# A nanobody against the acetyltransferase of ribosomal protein S18

## The target and its binding site

The target is ribosomal protein S18-alanine N-acetyltransferase from a member of the Oceanospirillaceae, and the sequence shown may be one domain of it. Enzymes of this family acetylate the N-terminal alanine of ribosomal protein S18.

Target sequence: METSSSIKKRPIDCTVRFAQKSDLNDILRVEQTGYPFPWSQGVFQDCFKPNYYFLVLESSAIGLMGYSVVSNIVGEAHLLNICIDDKFREQGFGQYLLEQTIAHCISDACELMLLEVRVSNGSAIHLYQKLGFTELGIRKNYYPGEGGREDALVLQLPLIQTKIDERV

The binder is a nanobody, a single antibody domain that reaches its target mainly through three loops, CDR1 to CDR3.

Starting binder: QVQLAESGGGLVQPGGSLRLSCSASGGSGTVIIMGWYRQAPGKQRELVASIILDFTGRTNYADSVKGRFTISRDNVEKRVYLEMNNLKPEDTAVYYCNARTVLGSYWGQGTQVTVSS

This is the structural model for those sequences.
Amino acid sequence: METSSSIKKRPIDCTVRFAQKSDLNDILRVEQTGYPFPWSQGVFQDCFKPNYYFLVLESSAIGLMGYSVVSNIVGEAHLLNICIDDKFREQGFGQYLLEQTIAHCISDACELMLLEVRVSNGSAIHLYQKLGFTELGIRKNYYPGEGGREDALVLQLPLIQTKIDERV
Amino acid sequence: QVQLAESGGGLVQPGGSLRLSCSASGGSGTVIIMGWYRQAPGKQRELVASIILDFTGRTNYADSVKGRFTISRDNVEKRVYLEMNNLKPEDTAVYYCNARTVLGSYWGQGTQVTVSS
């Protein structure tokens, strides 16, 4: 019997689901770990409206590990927030949550994903570019900061590849 | 480069059943949708069934196959199945597996399904 399986397994069993209002305290806790200017509870509460995709990443052993928020405006998906609890960063969970978020947007017929990211956030930019996001432009002085405002890089990801599947 | 291997086609009598299988291997990027398309002689390639590999597992079917065909996925492997029941002569076509990543779309070589008495 094969005993030397080097199958790479996730060290934490985790799943993605829609957020529920009962998640809000845990979401706020995780938000505090990720941002100097965290969203308020009221902002998160607005994300339960029908045009939002509000997803959580969780483990039965650990609880809530992260979340993402997308606003869908007539097939234009705006990734407004994505956060992984700092205890679980750099382990592929951010990429996994983002991939699940993109897949859901595609399943709901979104045509384009857009996001803004601080130009100084090299690790996030690297992740987005790895997943196929490309630069659309820069928004000057978009983000607040301690030493003055910071530019945002605007990235886009087409979610409709072509109609070749339907017309080949 | 995602590589797709299809199997399960063949010749079957009307009213019969077939099960198609497609496995995805290799390549960079995560496969997010898998599905089956078909092309009959002289017709354009059309969607038969697809399944989203997200947490919802949402499926989509062409109207002509609803209630007769079922797409499903393997929980452990990157594999999808198409169960085709109550087959009709108009189901005769080459069936192509398709896999989508955020970066592109990939096709199998196709498998022939022939429904004939």
């Amino acid at each position: 019997m094969e005993t030397s399986s080097s199958i790479k397994k996730r060290p934490i069993d985790c799943t993605v689901r829609f957020a529920q209002k009962s998640d809000l305290n845990d979401i706020l806790r995780v938000e505090q770990t990720g941002y100097p200017f965290p969203w308020s509870q009221g902002v998160f509460q607005d994300c339960f409206k029908p045009n939002y995709y509000f997803l959580v990443l969780e483990s039965s052993a650990i609880g809530l590990m992260g979340y993402s928020v997308v606003s869908n405006i007539v097939g234009e998906a705006h990734l407004l927030n994505i956060c992984i609890d700092d205890k679980f960063r750099e382990q592929g969970f951010g990429q996994y949550l983002l991939e699940q978020t993109i897949a859901h947007c595609i399943s709901d017929a979104c045509e384009l994903m857009l996001l803004e990211v601080r130009v100084s956030n090299g690790s996030a930019i690297h992740l987005y570019q790895k997943l196929g996001f490309t630069e659309l432009g820069i928004r000057k002085n978009y983000y607040p900061g301690e030493g003055g405002r910071e530019d945002a890089l605007v990235l886009q990801l087409p979610l409709i590849q072509t109609k070749i599947d339907e017309r080949v | 480069q995602v590589q797709l291997a299809e199997s399960g086609g063949g010749l079957v009598q009307p009213g019969g059943s077939l099960r198609l299988s497609c496995s995805a291997s290799g390549g960079s990027g995560t496969v997010i949708i898998m599905g089956w398309y078909r092309q009959a002689p002289g017709k354009q390639r059309e969607l038969v069934a697809s399944i989203i590999l997200d947490f919802t597992g949402r499926t989509n079917y062409a109207d002509s196959v609803k209630g007769r065909f079922t797409i499903s996925r393997d929980n452990v492997e990157k594999r999808v199945y198409l169960e085709m029941n109550n087959l009709k002569p108009e189901d005769t076509a080459v069936y192509y597996c398709n896999a989508r990543t955020v970066l592109g779309s990939y096709w199998g070589q196709g498998t022939q399904v022939t429904v004939s008495s």

Numbering simply runs along each chain as shown, not by an antibody scheme. The structures and the direction of every binding change are computed predictions; none has been confirmed by measurement.

The starting binder sits on a target helix that offers Glu99, Gln100, Ala103, His104, Ile106, Ser107 and Asp108. Beside it lie strand residues Val16, Arg17, Phe18 and Leu55, and loop residues Leu159, Asp165 and Val168. The surface is mixed, with greasy patches among charged and polar groups. Binder CDR2 covers much of it: Ile52 and Phe55 make nonpolar contacts, Asp54 hydrogen-bonds to His104, and Arg58 forms a salt bridge with Asp108.

## CDR2 between helix and strand

The first mutant has phenylalanine in place of Ile52 and tryptophan in place of Phe55, both in binder CDR2. Once the two changes are adopted, the binder is predicted to bind the target more loosely. Ile52 lies against target Ala103 and Ser107, while Phe55 reaches Val16, Arg17, Phe18, Leu55 and His104, with its backbone hydrogen-bonded to Gln100. The model finds no reliable placement for the new pair. Both side chains are larger, so crowding is a plausible cause, but the two effects cannot be separated. The starting binder remains the best design so far.

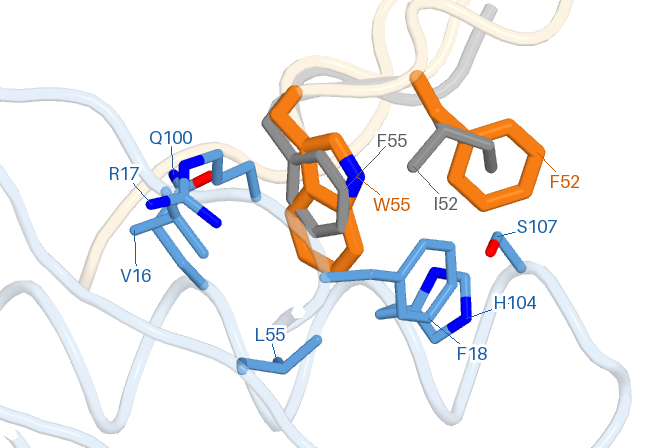
Phenylalanine in place of Ile52 and tryptophan in place of Phe55, with old side chains gray, new ones orange and target residues, including Val16, Phe18, Ala103's neighbor His104 and Ser107, blue. In every panel, a dashed line is a polar contact in that particular model; the discussion ignores those that don't recur across predictions.

The next mutant carries phenylalanine in place of Leu53 and threonine in place of Asp54. This variant is predicted to bind the target far worse. Leu53 only grazes target Gln100, but Asp54 touches Ala103 and His104 and hydrogen-bonds to His104. No trustworthy pose emerges for the mutant. Losing the acid's charge beside His104 may contribute, though the phenylalanine could matter too. The best design so far is unchanged.

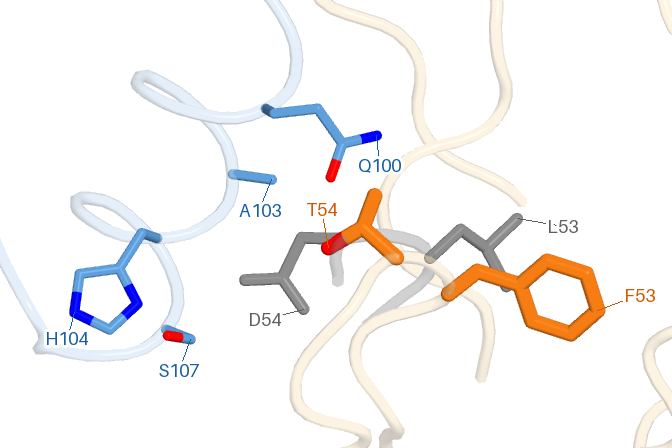
Phenylalanine in place of Leu53 and threonine in place of Asp54, near target Gln100, Ala103, His104 and Ser107.

Another CDR2 pair puts glutamate in place of Asp54 and isoleucine in place of Phe55. Together, these changes may well make the binder hold the target less tightly than the best design so far, according to the prediction. Glutamate keeps the negative charge on a longer side chain; isoleucine keeps the greasy character but gives up the aromatic ring. Again the modelled placement is too uncertain to show which original contacts survive. Loss of the ring's broad contact surface is one possible reason. Neither change is carried forward.

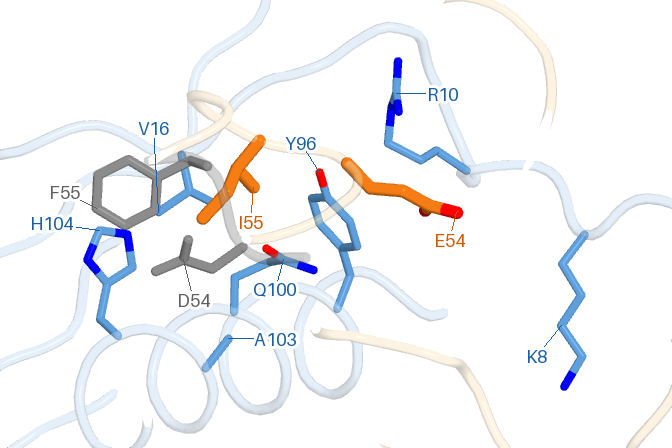
Glutamate in place of Asp54 and isoleucine in place of Phe55, with target Val16, Tyr96, Gln100, Ala103 and His104 among the residues drawn.

Arginine in place of Phe55 is a single change at the same CDR2 position. Evaluated for its effect on binding, it receives a strongly favorable predicted call. The binder shifts on the target. The contacts of Phe55 give way to packing on Thr15 and backbone hydrogen bonds to Thr15 and Val16. Elsewhere, Ile33 now meets Ala103, while Arg58 loses its bond to the Ser107 backbone. Arginine's positive charge near the acidic Glu58 of the target may help, although no salt bridge is modelled at this stage. This mutant becomes the best design so far.

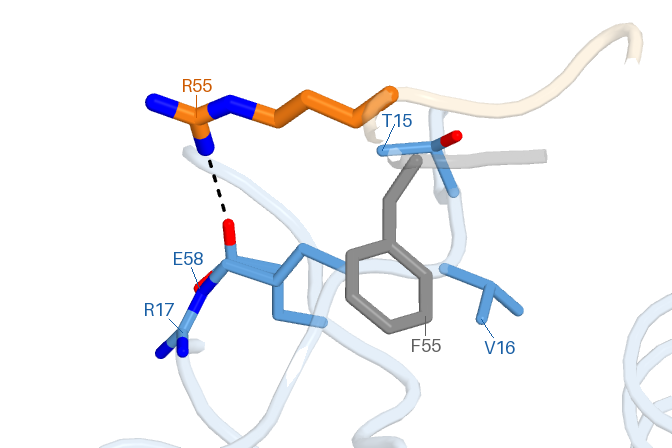
Arginine in place of Phe55, with the old binder laid onto the new pose, near target Thr15, Val16, Arg17 and Glu58.

## CDR3 and CDR2 along the helix

In CDR3, the next mutant has tyrosine in place of Leu103. Once the change is adopted, the binder is predicted to bind the target much more loosely. Leu103 rests on target Leu131. Tyrosine keeps that contact, adds hydrogen bonds to Gln95 and Glu99, and also packs against Glu99. The pose moves, however, and binder Thr30 loses its hydrogen bond to Glu99. The bulkier, more polar side chain may fit only at the expense of neighboring contacts. Leu103 stays.

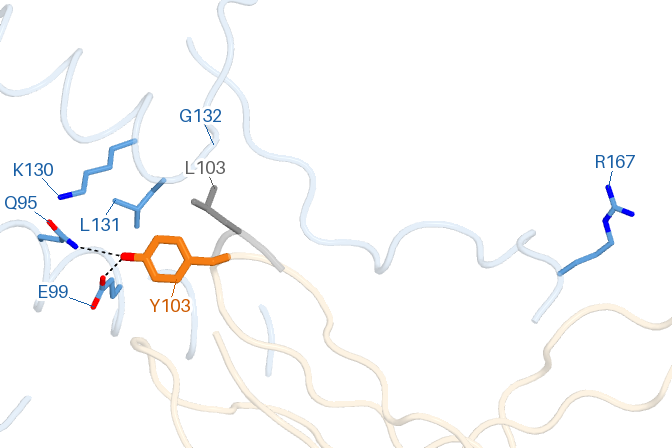
Tyrosine in place of Leu103, near target Gln95, Glu99, Lys130 and Leu131.

Back in CDR2, valine replaces Ile52 in a single change. The variant is predicted to bind the target far worse. In the shifted pose, Ile52 nestles against Ala103, His104 and Ser107 of the target helix. Valine is also nonpolar but slightly smaller, and the model cannot place it with confidence. A poorer fill of this space is a reasonable inference, though not one the uncertain pose can demonstrate. Ile52 is kept.

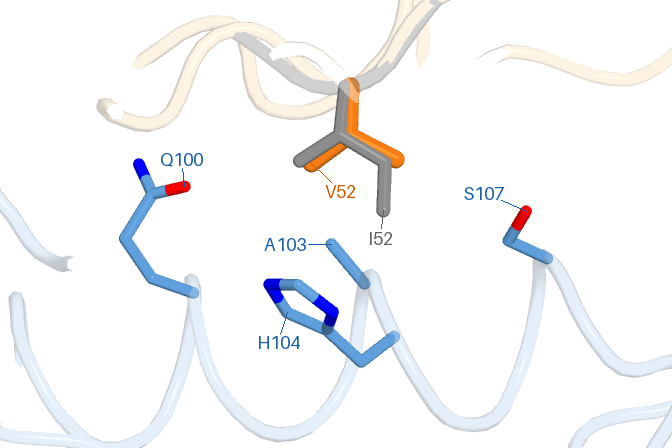
Valine in place of Ile52, laid onto the earlier design's pose, near target Gln100, Ala103, His104 and Ser107.

Next comes tyrosine in place of Leu53, also in CDR2. Taken alone, this variant may well bind the target less tightly than the best design so far, on the computed ranking. Leu53 sits at the margin, with only a slight touch on target Gln100, and tyrosine makes much the same slight touch. The contacts therefore do not explain the loss. The change is not kept.

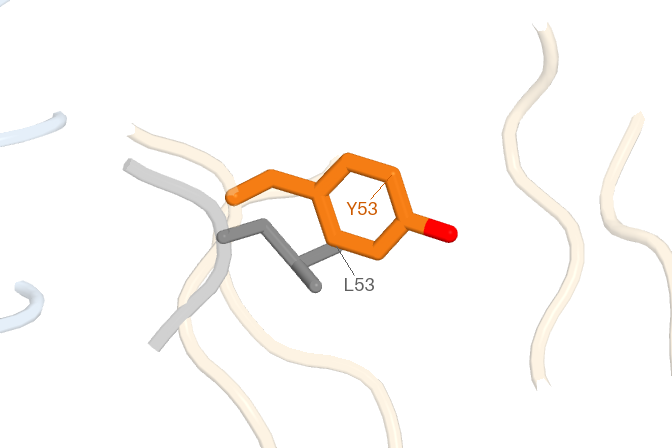
Tyrosine in place of Leu53, with no target residue close enough to be drawn.

## The CDR3 tip and the charged edge

At the tip of CDR3, one mutant has phenylalanine in place of Ser105. The change was evaluated for its effect on binding, and the predicted call is strongly unfavorable. Ser105 hydrogen-bonds to target Gln161. Phenylalanine cannot make that side-chain bond and is far larger, which may explain why no dependable placement is found. Ser105 remains in the best design so far.

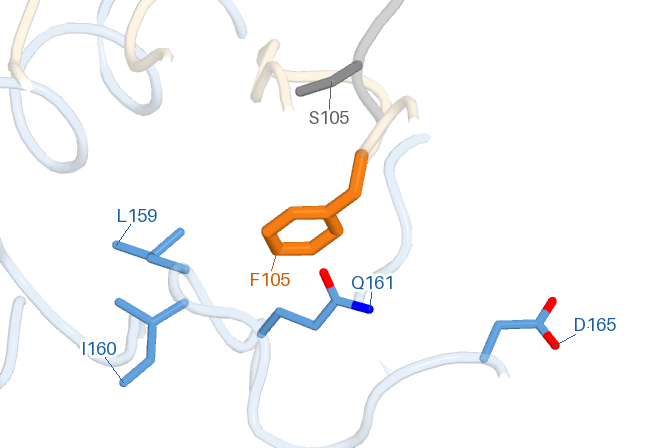
Phenylalanine in place of Ser105, near target Leu159, Ile160, Gln161 and Asp165.

Two changes come together next: alanine in place of Gly29 in CDR1, and glutamine in place of Ser105 in CDR3. Once both are adopted, the binder is predicted to bind the target much more loosely. Position 29 has no steady target contact before or after. Glutamine retains the hydrogen bond to Gln161 and packs against it as well, but binder Arg100 loses its own packing on that residue. The longer side chain may be displacing its neighbor, although the pair leaves the cause open. Neither change is carried forward.

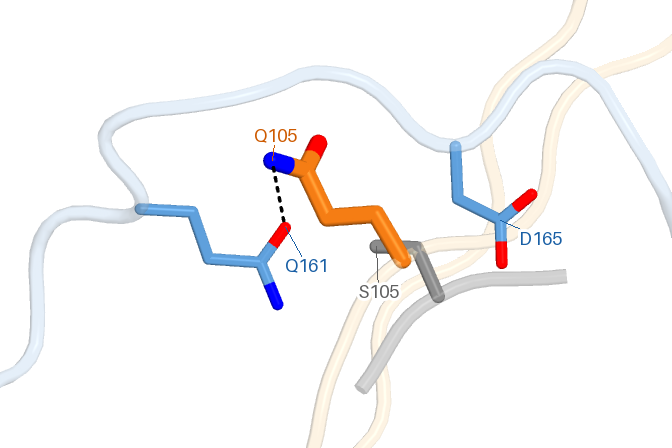
Glutamine in place of Ser105, near target Gln161 and Asp165.

Asparagine in place of Ile52 tests a polar side chain in CDR2. The variant is predicted to bind the target far worse. Asparagine hydrogen-bonds to the backbone of Ser107, but the packing of Ile52 on Ala103, His104 and Ser107 disappears. The pose shifts, and Thr30 loses its bond to Glu99. One polar bond probably does not repay the lost nonpolar contact. Ile52 stays again.

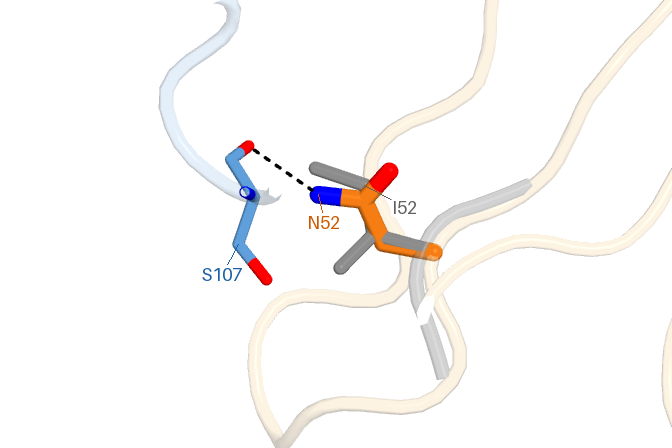
Asparagine in place of Ile52, with the old binder laid onto the new pose, near target Ser107.

The following mutant pairs glutamate in place of Arg58, in CDR2, with glycine in place of Ser105, in CDR3. The two changes together may well leave the binder holding the target far less tightly than the best design so far, as predicted. Arg58 packs on Phe18 and His104, hydrogen-bonds to His104 and forms a salt bridge with Asp108. Glutamate keeps only the packing, and glycine retains little more than a brush with Gln161. Setting an acid near Asp108 likely costs binding through repulsion, but the loss at Ser105 may share the blame. Both original residues are retained.

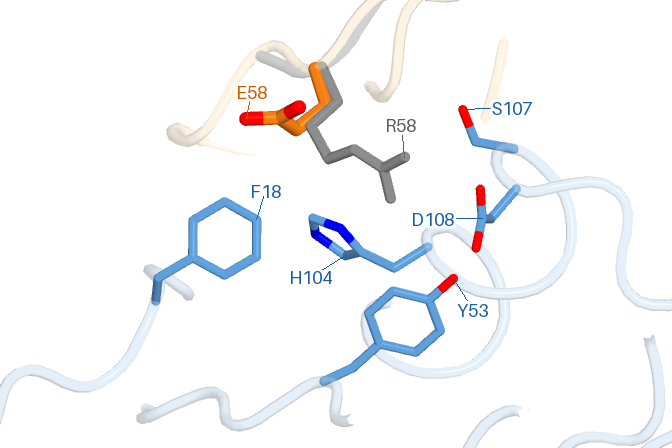
Glutamate in place of Arg58, near target Phe18, Tyr53, His104, Ser107 and Asp108.

## The strand edge and the flanking loops

Here isoleucine stands in place of both Leu53 and Arg55 in CDR2. The pair was evaluated for its effect on binding, and the predicted call is unfavorable. Position 53 still barely meets Gln100. Isoleucine at 55 keeps the packing on Thr15 but loses the backbone hydrogen bonds to Thr15 and Val16. Asp54 also loses its bond to His104. Removing arginine's positive charge near Glu58 may add to the cost, though the change at 53 came with it. Arg55 and Leu53 stay.

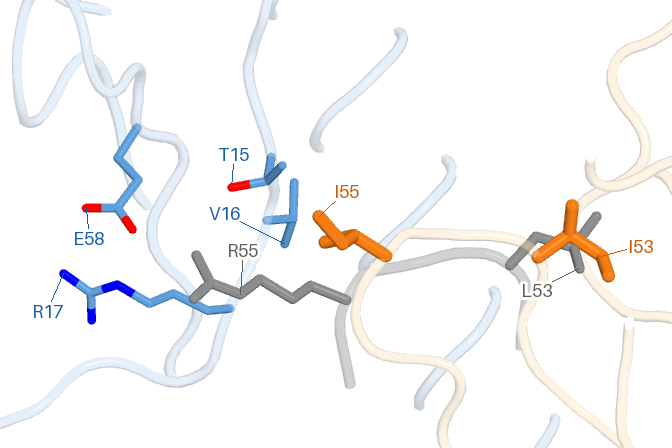
Isoleucine in place of Leu53 and of Arg55, near target Thr15, Val16, Arg17 and Glu58.

Another pair joins alanine in place of Gly29, in CDR1, to serine in place of Gly104, in CDR3. Once both changes are adopted, the binder is predicted to bind the target more tightly. Neither position makes a steady target contact before or after, and Val102 even gives up its packing on Leu131. The contacts do not explain the gain. Both residues replace flexible glycine, so stiffer loops are a possible reason, but the separate contributions are unknown. This mutant, which also carries Arg55, becomes the best design so far.

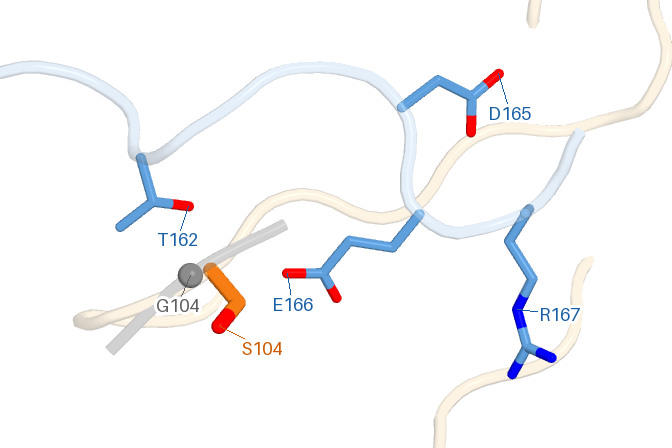
Serine in place of Gly104, near target Thr162, Asp165, Glu166 and Arg167.

In CDR3, tyrosine in place of Arg100 is combined with isoleucine in place of Leu103. This variant is predicted to bind the target far worse. Arg100 packs on target Ile106 and Gln161, and Leu103 on Leu131. The mutant's placement is too uncertain to say what replaces those contacts. Isoleucine's different branching may fit poorly at 103, but the loss of Arg100 could weigh as much. Both original residues remain.

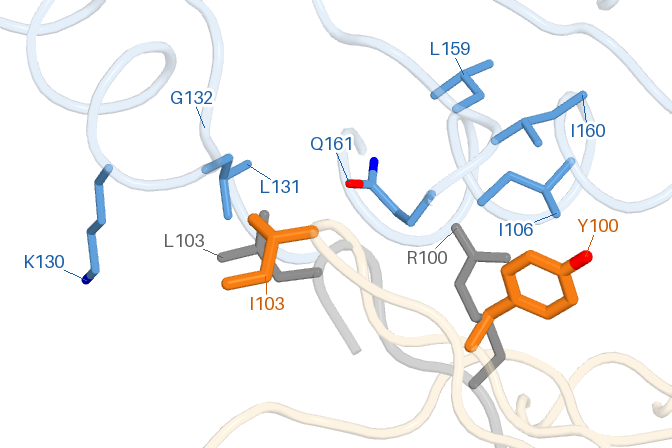
Tyrosine in place of Arg100 and isoleucine in place of Leu103, near target Ile106, Leu131, Leu159 and Gln161.

## The acid and its CDR2 neighbors

The next mutant has glutamate in place of Asp54 and aspartate in place of Thr56. Together, the changes may well make the binder hold the target far less tightly than the best design so far, on the computed ranking. Asp54 packs on Val16 and hydrogen-bonds to His104. Glutamate instead meets Thr15 and bonds to Tyr96 and the Val16 backbone. Thr56 had packed on Arg17, Phe18 and His104; aspartate has no steady contact. The pose shifts, and Arg55 loses its salt bridge with Glu58, a likely part of the cost. The pair does not show which change is responsible, and neither is kept.

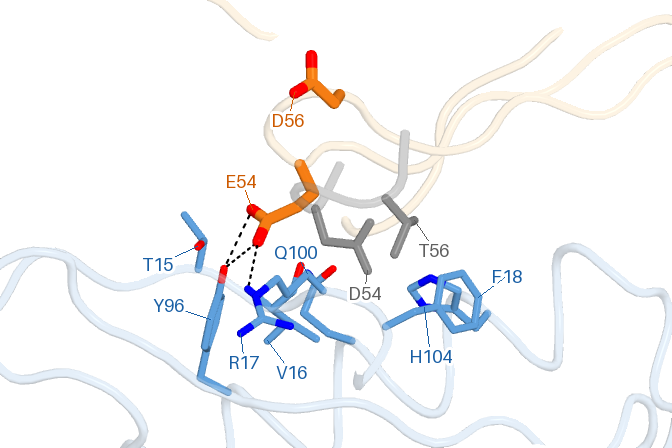
Glutamate in place of Asp54 and aspartate in place of Thr56, near target Val16, Arg17, Phe18, Tyr96 and His104.

Threonine in place of Arg55 is paired with glutamine in place of Ser104 in CDR3. Evaluated for their effect on binding, the two changes receive an unfavorable predicted call. Threonine still packs on Thr15, and its side chain bonds to the Val16 backbone. What goes is Arg55's salt bridge with Glu58 and its backbone pairing with Val16. Glutamine at 104 adds only a faint touch on Gln161. Loss of the opposite charge facing Glu58 is the likeliest reason, though the pair does not isolate it. Arg55 and Ser104 remain.

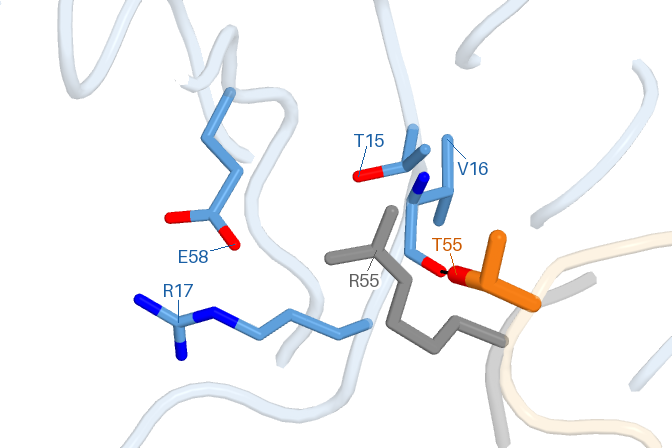
Threonine in place of Arg55, near target Thr15, Val16, Arg17 and Glu58.

Isoleucine in place of Asp54 is a single change in CDR2. Once it is adopted, the binder is predicted to bind the target much more loosely. Asp54 supplies a hydrogen bond to His104 and packing on Val16. Isoleucine can offer nonpolar contact but neither the charge nor the hydrogen bond, and its pose is not reliable. Loss of that polar partnership is a fair inference. Asp54 stays.

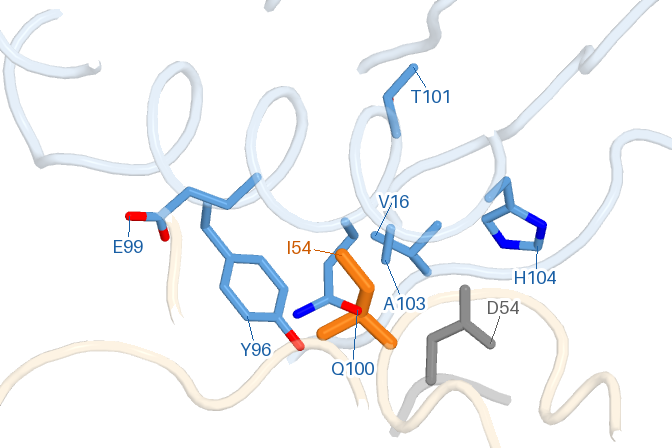
Isoleucine in place of Asp54, laid onto the earlier design's pose, near target Val16, Tyr96, Gln100 and His104.

The overall best design therefore carries alanine in place of Gly29, arginine in place of Phe55 and serine in place of Gly104. It is predicted to bind far better than the starting binder, with a confidently modelled interface.

Final binder: QVQLAESGGGLVQPGGSLRLSCSASGGSATVIIMGWYRQAPGKQRELVASIILDRTGRTNYADSVKGRFTISRDNVEKRVYLEMNNLKPEDTAVYYCNARTVLSSYWGQGTQVTVSS

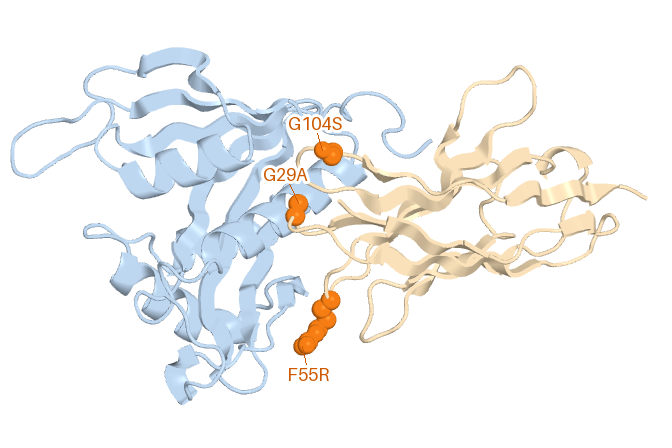
The whole final complex, with the target pale blue, the binder pale orange and the side chains that differ from the start shown as orange spheres.

## What this target wants from a binder

The predictions favor a CDR2 that matches the target's chemistry residue by residue. At 55, a positive charge suits the edge near Glu58: arginine is favored on its own, while tryptophan, isoleucine and threonine fare worse in mutants that also carry other changes. At 54, aspartate suits His104; isoleucine alone is strongly disfavored, and threonine and glutamate do poorly in company. At 52, the helix favors isoleucine. Valine and asparagine each fail alone by a large margin, and phenylalanine falls short alongside tryptophan.

Arg58 faces Asp108, so a positive charge makes sense there and an acid is best avoided, though glutamate was tried only with a second change. Thr56 is worth keeping for its contacts, with similar doubt. Leu53 should also stay, even though its slight contact does not explain why tyrosine is disfavored.

In CDR3, the predictions favor small, polar Ser105 beside Gln161 and nonpolar Leu103 against Leu131. Phenylalanine at 105 and tyrosine at 103 are each strongly disfavored alone, so bulk is a risk at both, and an added hydrogen bond is no guarantee of a gain. Arg100 is best kept, although it was changed only together with Leu103. Ala29 and Ser104 are favored as a pair; what each contributes remains open.